A tyrosine sits on one helix of this target, next to an arginine and one turn from an aspartate, offering a binder an aromatic ring with opposite charges on either side. The target is a mannosyl-glycoprotein endo-beta-N-acetylglucosamidase-like domain-containing protein, and its designed partner was a 63-residue minibinder with three helices.

Target sequence: MGPGLLYNHAAKTAVNGIDRSTEGTNVSARLCNNISAVTFVSKYKAVCQPIADQLDLPVENLLGLAAQESQYGTGRIARELNNYFSMHAPAPLQIGAEAPLGNASIKVAKFDSFQKSAQSFASSFGTAVRGQRDPMAFAQALVRSGYNTGNAKTGGRDGFARYLADIIIAVRGRMAC

Starting binder: MVDLDDPEEFEREFRRFFRDYLRRYFDVDVGEDSEDLDFALSSFSSSAQIGLLDDFIRRARRQ

The two are predicted to dock like this:
């Protein structure tokens, strides 16, 4: 569990269960109390599993990326366009494209389903992340692949990898809820 | 109640929205005006930042 802004800011509180000797049960309870996040994980684990298996990844790597990129499924682009993986148009398997509110300079892809957006991600980035089972290694492979990983000048690429690794670990915990 | 045409109100309300998102989903509580909030936002992918902004505008327009 590499340190990151989320880790550092919450150092006095157990954000991701850093103190396993005294807060493991408290971390599990806190993760499971976020019903919206648990619902997302429960809903999409089965869809992600075969795609993760084909990429030789733990399913939480794929689920965690979807959680981060879709605001745990609550964002408009996820709910209305079925785009859970931040795929920009043109993207494999898209059925349309749309400019996001507040930014007319890009188009995001529209899909028939969560599954199609996951398959689109795998088609475009699968080779880059194949076999990267460790959350940090997975996130760093995404950075090297050119996946939309933040602003290099502000340290965003290092921040992206750390935030993604942290959310993968949180999703792993939520899979046991 | 958000005036999307007022840049200062827009920025203040978006920062509040994003701070609430971090608290709810990442268990992180940062100050609304802190540089830590700016760093957190920049640590999300460009598309995730765009998605957060998109959802904020949608919610503000439906009020």
């Amino acid at each position: 569990m590499g340190p990151g802004l989320l880790y550092n800011h919450a150092a006095k509180t157990a954000v991701n269960g850093i103190d396993r000797s005294t807060e493991g049960t408290n971390v599990s309870a806190r993760l499971c109390n976020n019903i919206s996040a648990v619902t997302f994980v429960s809903k999409y684990k089965a869809v992600c599993q075969p795609i993760a298996d084909q990429l030789d990844l733990p399913v939480e790597n794929l689920l965690g990326l979807a959680a981060q990129e879709s605001q745990y499924g609550t964002g408009r682009i996820a709910r209305e366009l079925n785009n859970y993986f931040s795929m920009h148009a043109p993207a494999p398997l898209q059925i349309g494209a749309e400019a996001p509110l507040g930014n007319a300079s890009i188009k995001v892809a529209k899909f028939d389903s969560f599954q199609k957006s996951a398959q689109s991600f795998a088609s475009s980035f699968g080779t880059a992340v194949r076999g990267q089972r460790d959350p940090m290694a997975f996130a760093q492979a995404l950075v090297r692949s050119g996946y939309n990983t933040g602003n290099a000048k502000t340290g965003g690429r290092d921040g992206f990898a750390r935030y993604l690794a942290d959310i993968i670990i949180a999703v792993r915990g939520r899979m046991a809820c | 109640m958000v005036d999307l045409d007022d840049p200062e109100e827009f920025e203040r309300e978006f920062r509040r929205f994003f701070r609430d998102y971090l608290r709810r989903y990442f268990d992180v509580d940062v100050g609304e005006d802190s540089e830590d909030l700016d760093f957190a936002l920049s640590s999300f992918s460009s598309s995730a930042q765009i998605g957060l902004l998109d959802d904020f505008i949608r919610r503000a327009r439906r009020q």

Nothing here was measured: the structures were computed, and every outcome came from comparing modelled interfaces. Each binder mutant was built on the current lead, initially the starting design, and judged against it.

The first mutant, D54P+D55Y, was predicted to impair binding. It replaced two acidic residues in the binder's third helix with proline, which tends to break helices, and a bulky tyrosine. Neither it nor the starting design could be placed reliably on the target, so no contact explained the result.

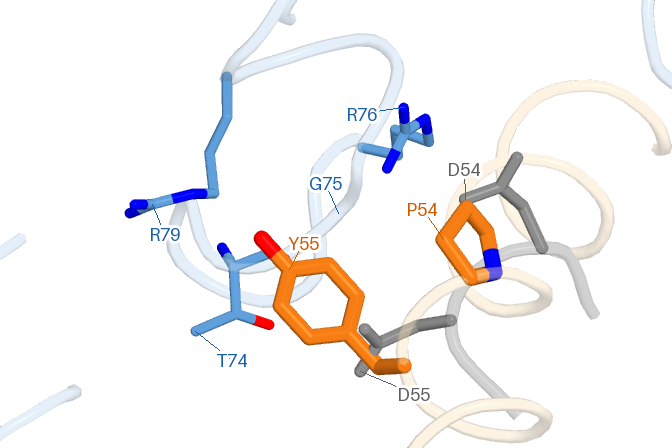
D54P+D55Y near target T74, G75, R76 and R79, with the old binder laid onto the new pose, old side chains in gray, new ones in orange and target residues in blue. In every panel, a dashed line is a polar contact in that particular model; the text follows the consensus of the predictions, so the two can differ.

With L52D, predicted affinity fell. The substitution put a charge in place of a hydrophobic side chain on the third helix, and the binder's position remained uncertain.

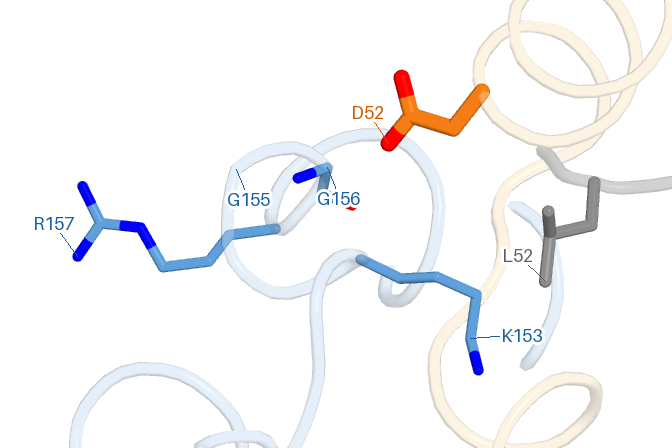
L52D near target K153, G155, G156 and R157, with the old binder overlaid on the new pose.

S47M was expected to be a weaker binder. A small hydroxyl side chain early in the third helix became a long, nonpolar one, again without a trustworthy pose to interpret.

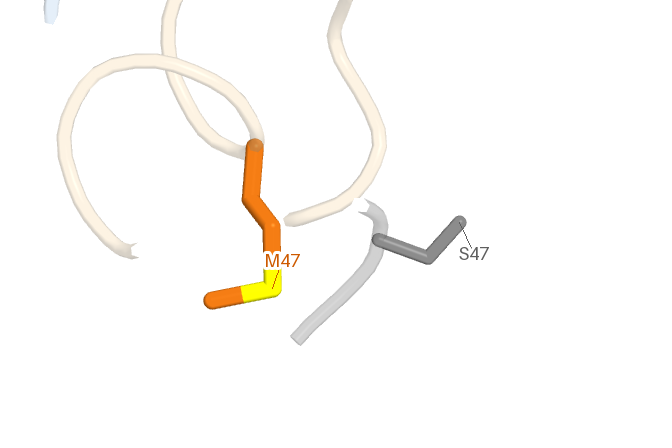
S47M with the old binder overlaid on the new pose and no target residue near enough to draw.

Predicted binding was reduced by S43F. It brought a large aromatic ring to the second helix, but the binder still did not dock convincingly.

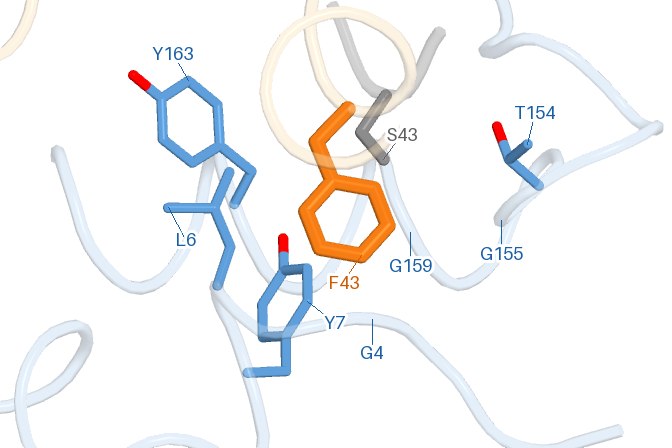
S43F with target residues including T154, G159 and Y163.

S46Q+R59Y left predicted binding about the same. Lengthening one polar side chain and removing a positive charge, both in the third helix, did not settle the pose, and the starting design was kept.

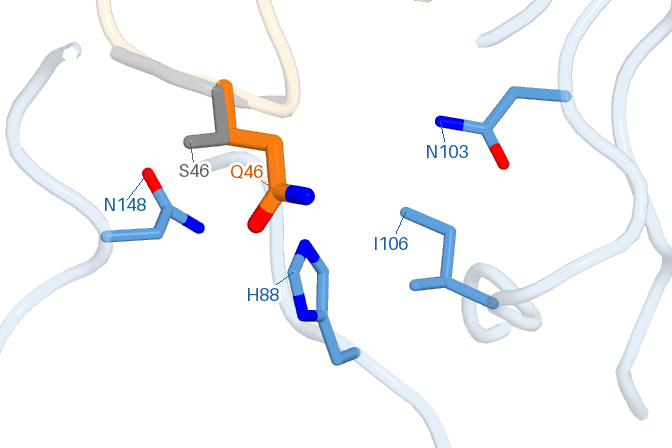
S46Q with target H88, N103, I106 and N148.

For F44V+D54P, predicted affinity dropped. The mutant shrank an aromatic residue in the loop before the third helix and put proline within that helix. Both mutants carrying D54P fared poorly, but neither tested it alone or gave reliable contacts.

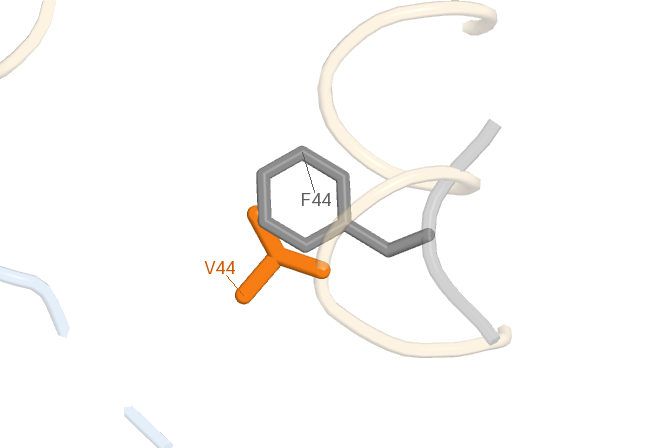
F44V with the old binder superimposed on the new pose and no target residue within drawing range.

Y21V+V28R raised predicted affinity sharply and became the current lead. The binder now had a well-defined position on the target. Its new R28, in the loop after the first helix, lay against target Y163 and formed a salt bridge with target D166. Arginine suits such a spot because its long side chain can rest on a ring while its charged tip reaches a carboxylate. Binder V21, in the first helix, only grazed target Q71. The arginine offered the more obvious explanation, but removing the bulky tyrosine may also have mattered.

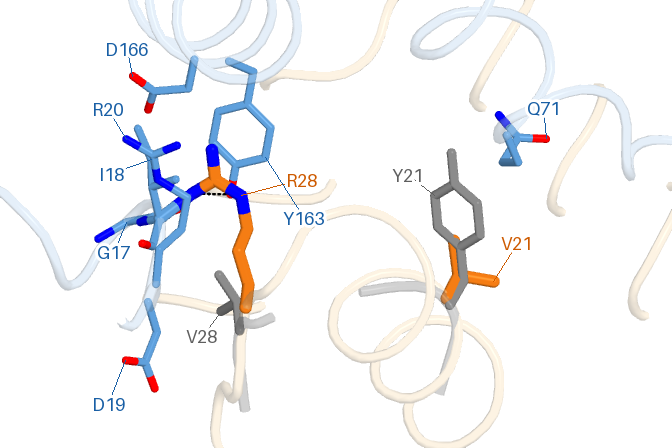
Y21V+V28R with target residues including Q71, Y163 and D166.

A40F+D55S was predicted to impair binding severely. In the second helix, binder F40 rested on target Y163, as the alanine had. Binder D55 had hydrogen-bonded to the backbone of target R76, whereas serine only brushed that residue and its neighbor G75. Binder R28 also lost its packing against target Y163. Either the missing hydrogen bond or crowding by the new ring could have been responsible.

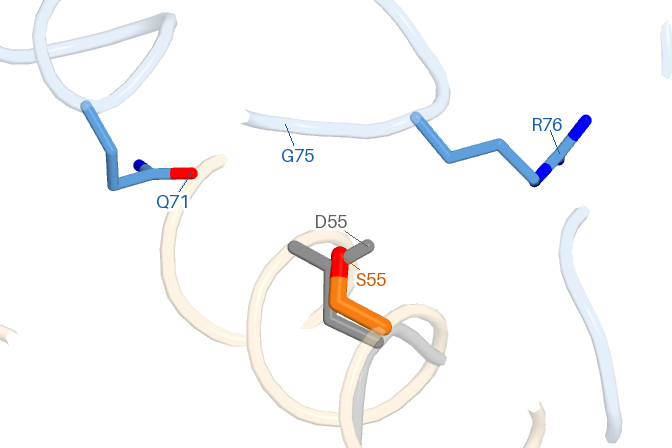
D55S with target Q71, G75 and R76.

Y25H+L52A lowered predicted affinity. Binder Y25, in the first helix, had leaned on target Y72 and T74; histidine kept the T74 contact and added a hydrogen bond there, but lost Y72. Binder L52 had packed against target Q71, which alanine scarcely reached. The smaller side chains probably gave up more packing than the new bond and a few contacts gained elsewhere could repay.

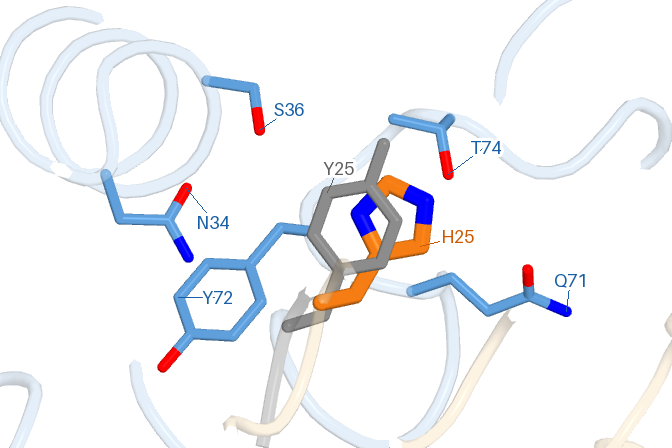
Y25H with target N34, S36, Q71, Y72 and T74.

Predicted binding improved with E9D+I57V, and both substitutions were carried forward. Binder position 9, in the first helix, had no consistent target contact before or after. In the third helix, V57 sat against target L101 just as isoleucine had, preserving a hydrophobic pairing. Nearby, binder D55 gained packing against target G75. The helix may have settled a little differently, but the contacts did not clearly explain the gain.

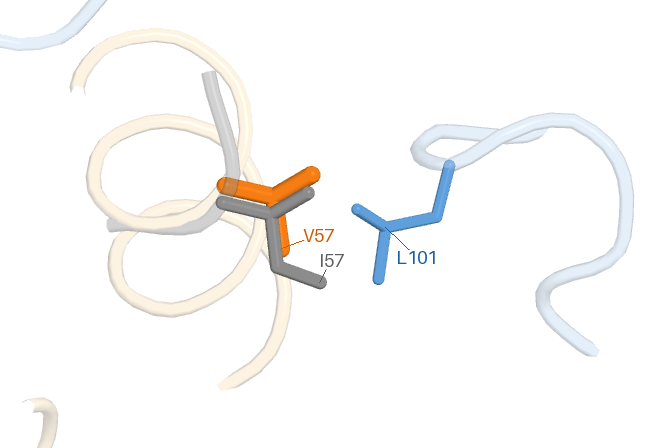
I57V beside target L101.

D55H was expected to bind more weakly than the current lead. Aspartate had packed against target G75 and hydrogen-bonded to the backbone of target R76, while histidine made only glancing contact with target T74 and G75. This single substitution isolated the position. A compact carboxylate is a good acceptor for a backbone amide, which may be why neither histidine nor the earlier serine reproduced the bond.

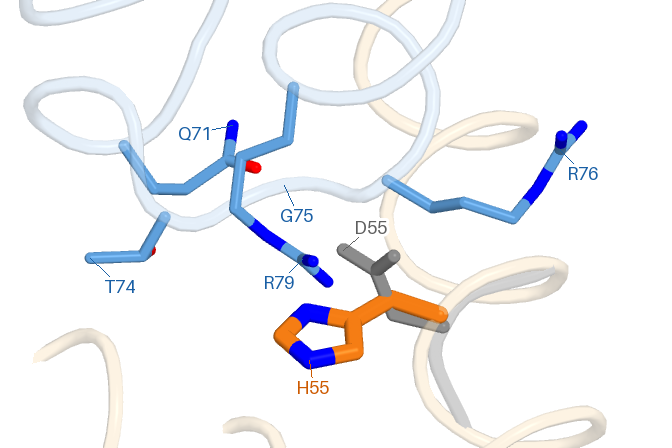
D55H with target Q71, T74, G75, R76 and R79.

Predicted affinity fell steeply with L22Y. The leucine, in the first helix, had hardly touched target Y163, and tyrosine both packed against it and hydrogen-bonded to it. However, the binder shifted: its R28 came off target Y163, its Y25 off target T74 and its F26 off target Q68, although the latter two found other partners. An attractive local contact seems to have come at the expense of the wider arrangement.

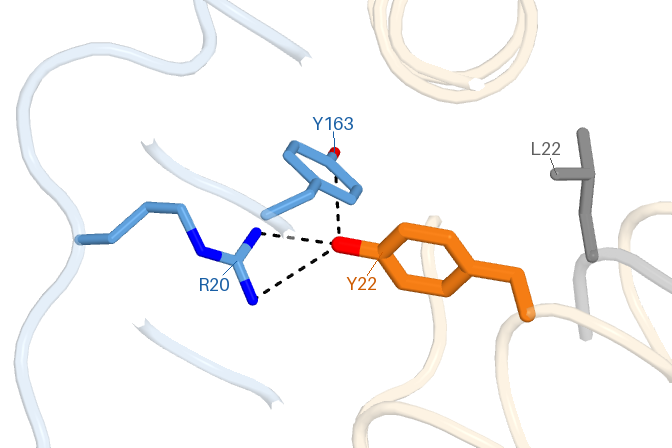
L22Y with target R20 and Y163.

S43N was predicted to improve binding and became the current lead. Like serine, the asparagine lay against target G159 and Y163. The differences appeared nearby, where binder S45 gained packing against target F160 and binder F39 let go of target G159 and R162. A modestly larger polar side chain may have adjusted how the end of the second helix sat. The much larger phenylalanine had not helped here, though it was tried before the binder had a reliable pose.

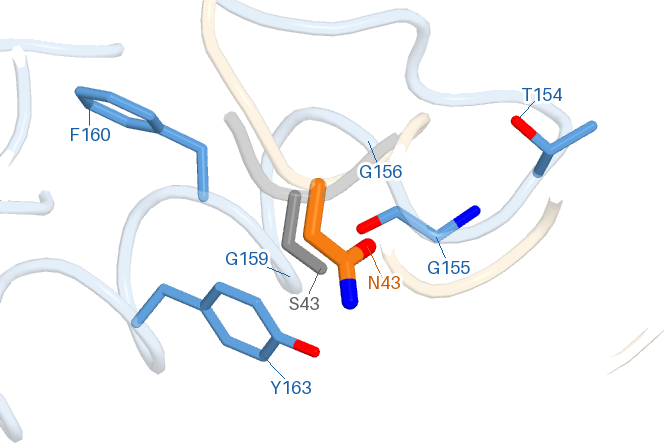
S43N with target residues including G159, F160 and Y163.

S42L+R58K greatly reduced predicted binding. Binder S42, in the second helix, had hydrogen-bonded to both the backbone and side chain of target T154. Leucine, having no hydroxyl, merely skimmed target T154 and G156, and the pose moved. In the third helix, binder K58 stayed against target R76 with the same like-charge pairing as the arginine. The lost hydrogen bonds were therefore the likelier cause, although the substitutions were not separated.

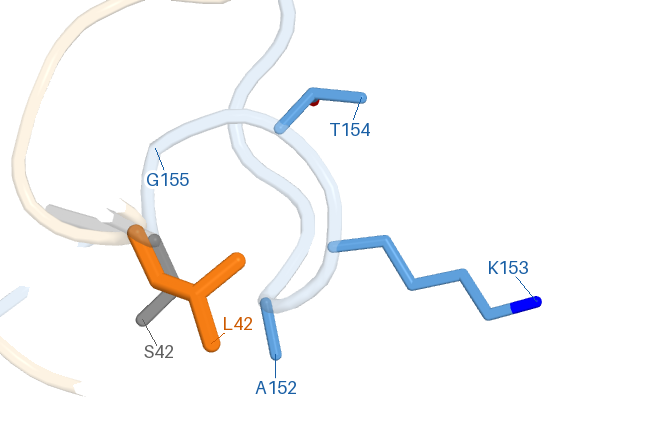
S42L with target A152, K153, T154 and G155.

The mutant R28I+N43S was expected to be a weaker binder. Isoleucine kept contact with target Y163 and reached target P3 and L5, but could not form the salt bridge to target D166. Restoring serine at binder position 43 undid an earlier gain, and binder S45 lost its contact with target F160. Since that reversal alone could account for a decline, the cost of losing the salt bridge remained uncertain.

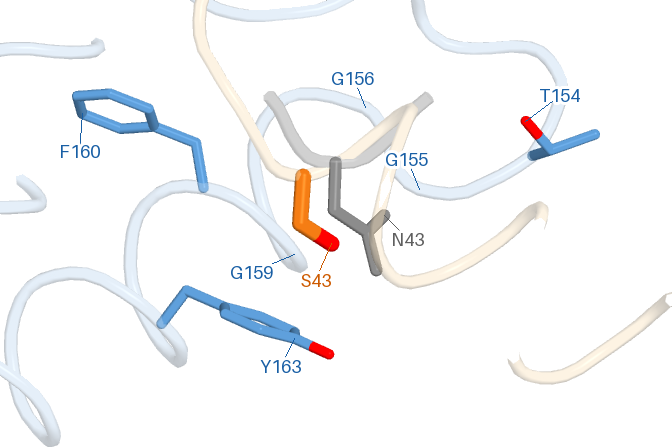
N43S with target residues including T154, G159, F160 and Y163.

With S46P+S47G, predicted binding was essentially unchanged, and the current lead stayed in place. Both serines, at the start of the third helix, had made backbone hydrogen bonds to target N148. Binder S47 had also bonded to target H88 and N148 through its side chain and rested on target S86. Proline and glycine kept only faint contacts. New packing of binder F44 against target Q68 and binder A48 against target E69 may have compensated, and proline is generally easier to accommodate at the start of a helix than in its middle.

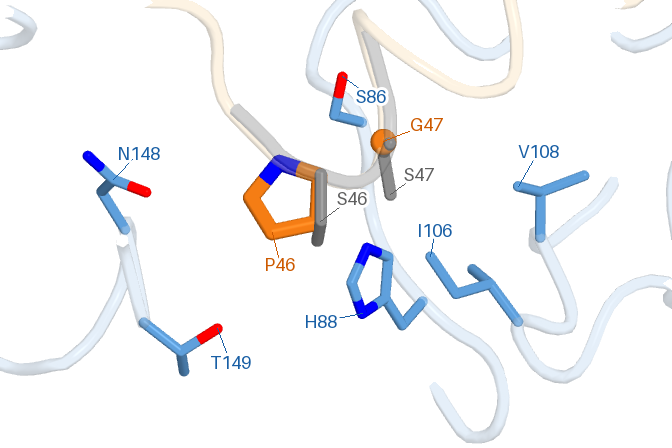
S46P+S47G with target residues including S86, H88, N148 and T149.

Y25V+A40L brought a large fall in predicted affinity. Binder V25 touched target Q71 and Y72 and made a backbone hydrogen bond to target N34, but lacked the tyrosine's contact with target T74. Binder L40 found no lasting partner, where alanine had lightly touched target Y163. The pose changed, and binder D54 lost its packing against target R76 and L101. Every mutant altering position 25 or 40 had fared poorly, though always with a second substitution present.

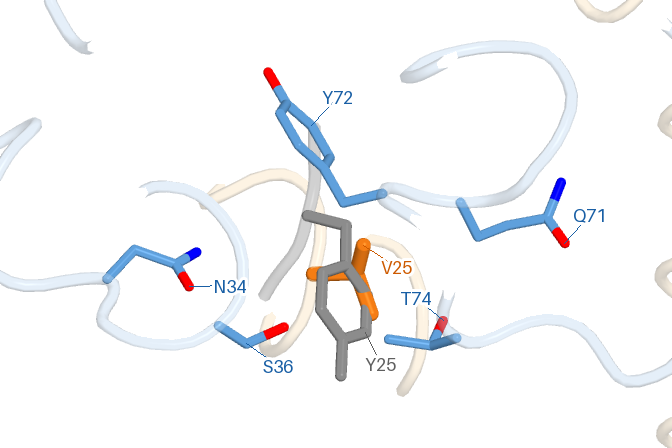
Y25V with target N34, S36, Q71, Y72 and T74.

S45G+L52I was predicted to weaken binding markedly. From the loop between the second and third helices, binder S45 had hydrogen-bonded to target E69 and nestled against target N148 and F160. Glycine retained only a trace of the F160 contact, while binder I52 met target Q71 as leucine had. The binder moved, and its S47 lost both its packing against target S86 and its backbone bond to target N148. Removing the hydroxyl and loosening the loop plausibly did the damage, though a contribution from isoleucine could not be excluded.

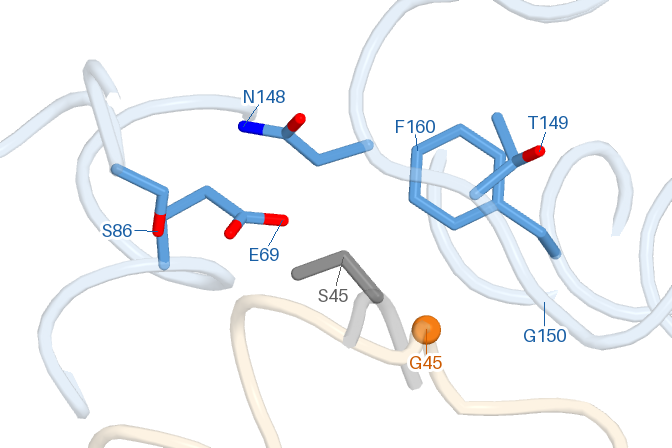
S45G with target residues including E69, N148 and F160.

The best design overall was the one that emerged with S43N, carrying E9D+Y21V+V28R+S43N+I57V. It had a confidently modelled interface and was expected to be a far stronger binder than the starting design.

Final binder: MVDLDDPEDFEREFRRFFRDVLRRYFDRDVGEDSEDLDFALSNFSSSAQIGLLDDFVRRARRQ

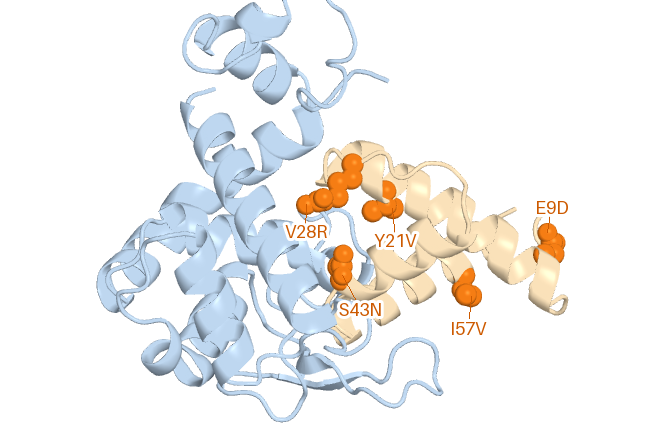
The whole final complex, with the target in pale blue, the binder in pale orange and side chains that differ from the start as orange spheres.

Taken together, the predictions favored a binder that gathered around target Y163, with R28, N43 and F44 against that tyrosine and R28 also reaching target D166. That arginine arrived together with a smaller side chain at binder position 21, so the two shared the credit. Small polar side chains suited the neighboring surface: binder S42 for target T154, binder S45 for target E69, and asparagine over serine at position 43. Along the target stretch from Q68 to R76, the favored binder offered aromatic rings at 25 and 26, leucine at 52 and a backbone-binding aspartate at 55, with valine at 57 meeting target L101. Salt bridges from binder D27 to target R174 and from binder D54 to target R76 were also present, though neither was tested alone.

The predictions tolerated replacing the binder's serines at 46 and 47 together. They disfavored tyrosine at 22 and histidine at 55 and, on the less certain evidence of paired substitutions, added bulk at 40, smaller side chains at 25 and 52, and loss of the hydroxyl at 42 or 45. Once the binder had a defined pose, they favored keeping it: every mutant that shifted it was expected to bind far more weakly, even when it gained new contacts.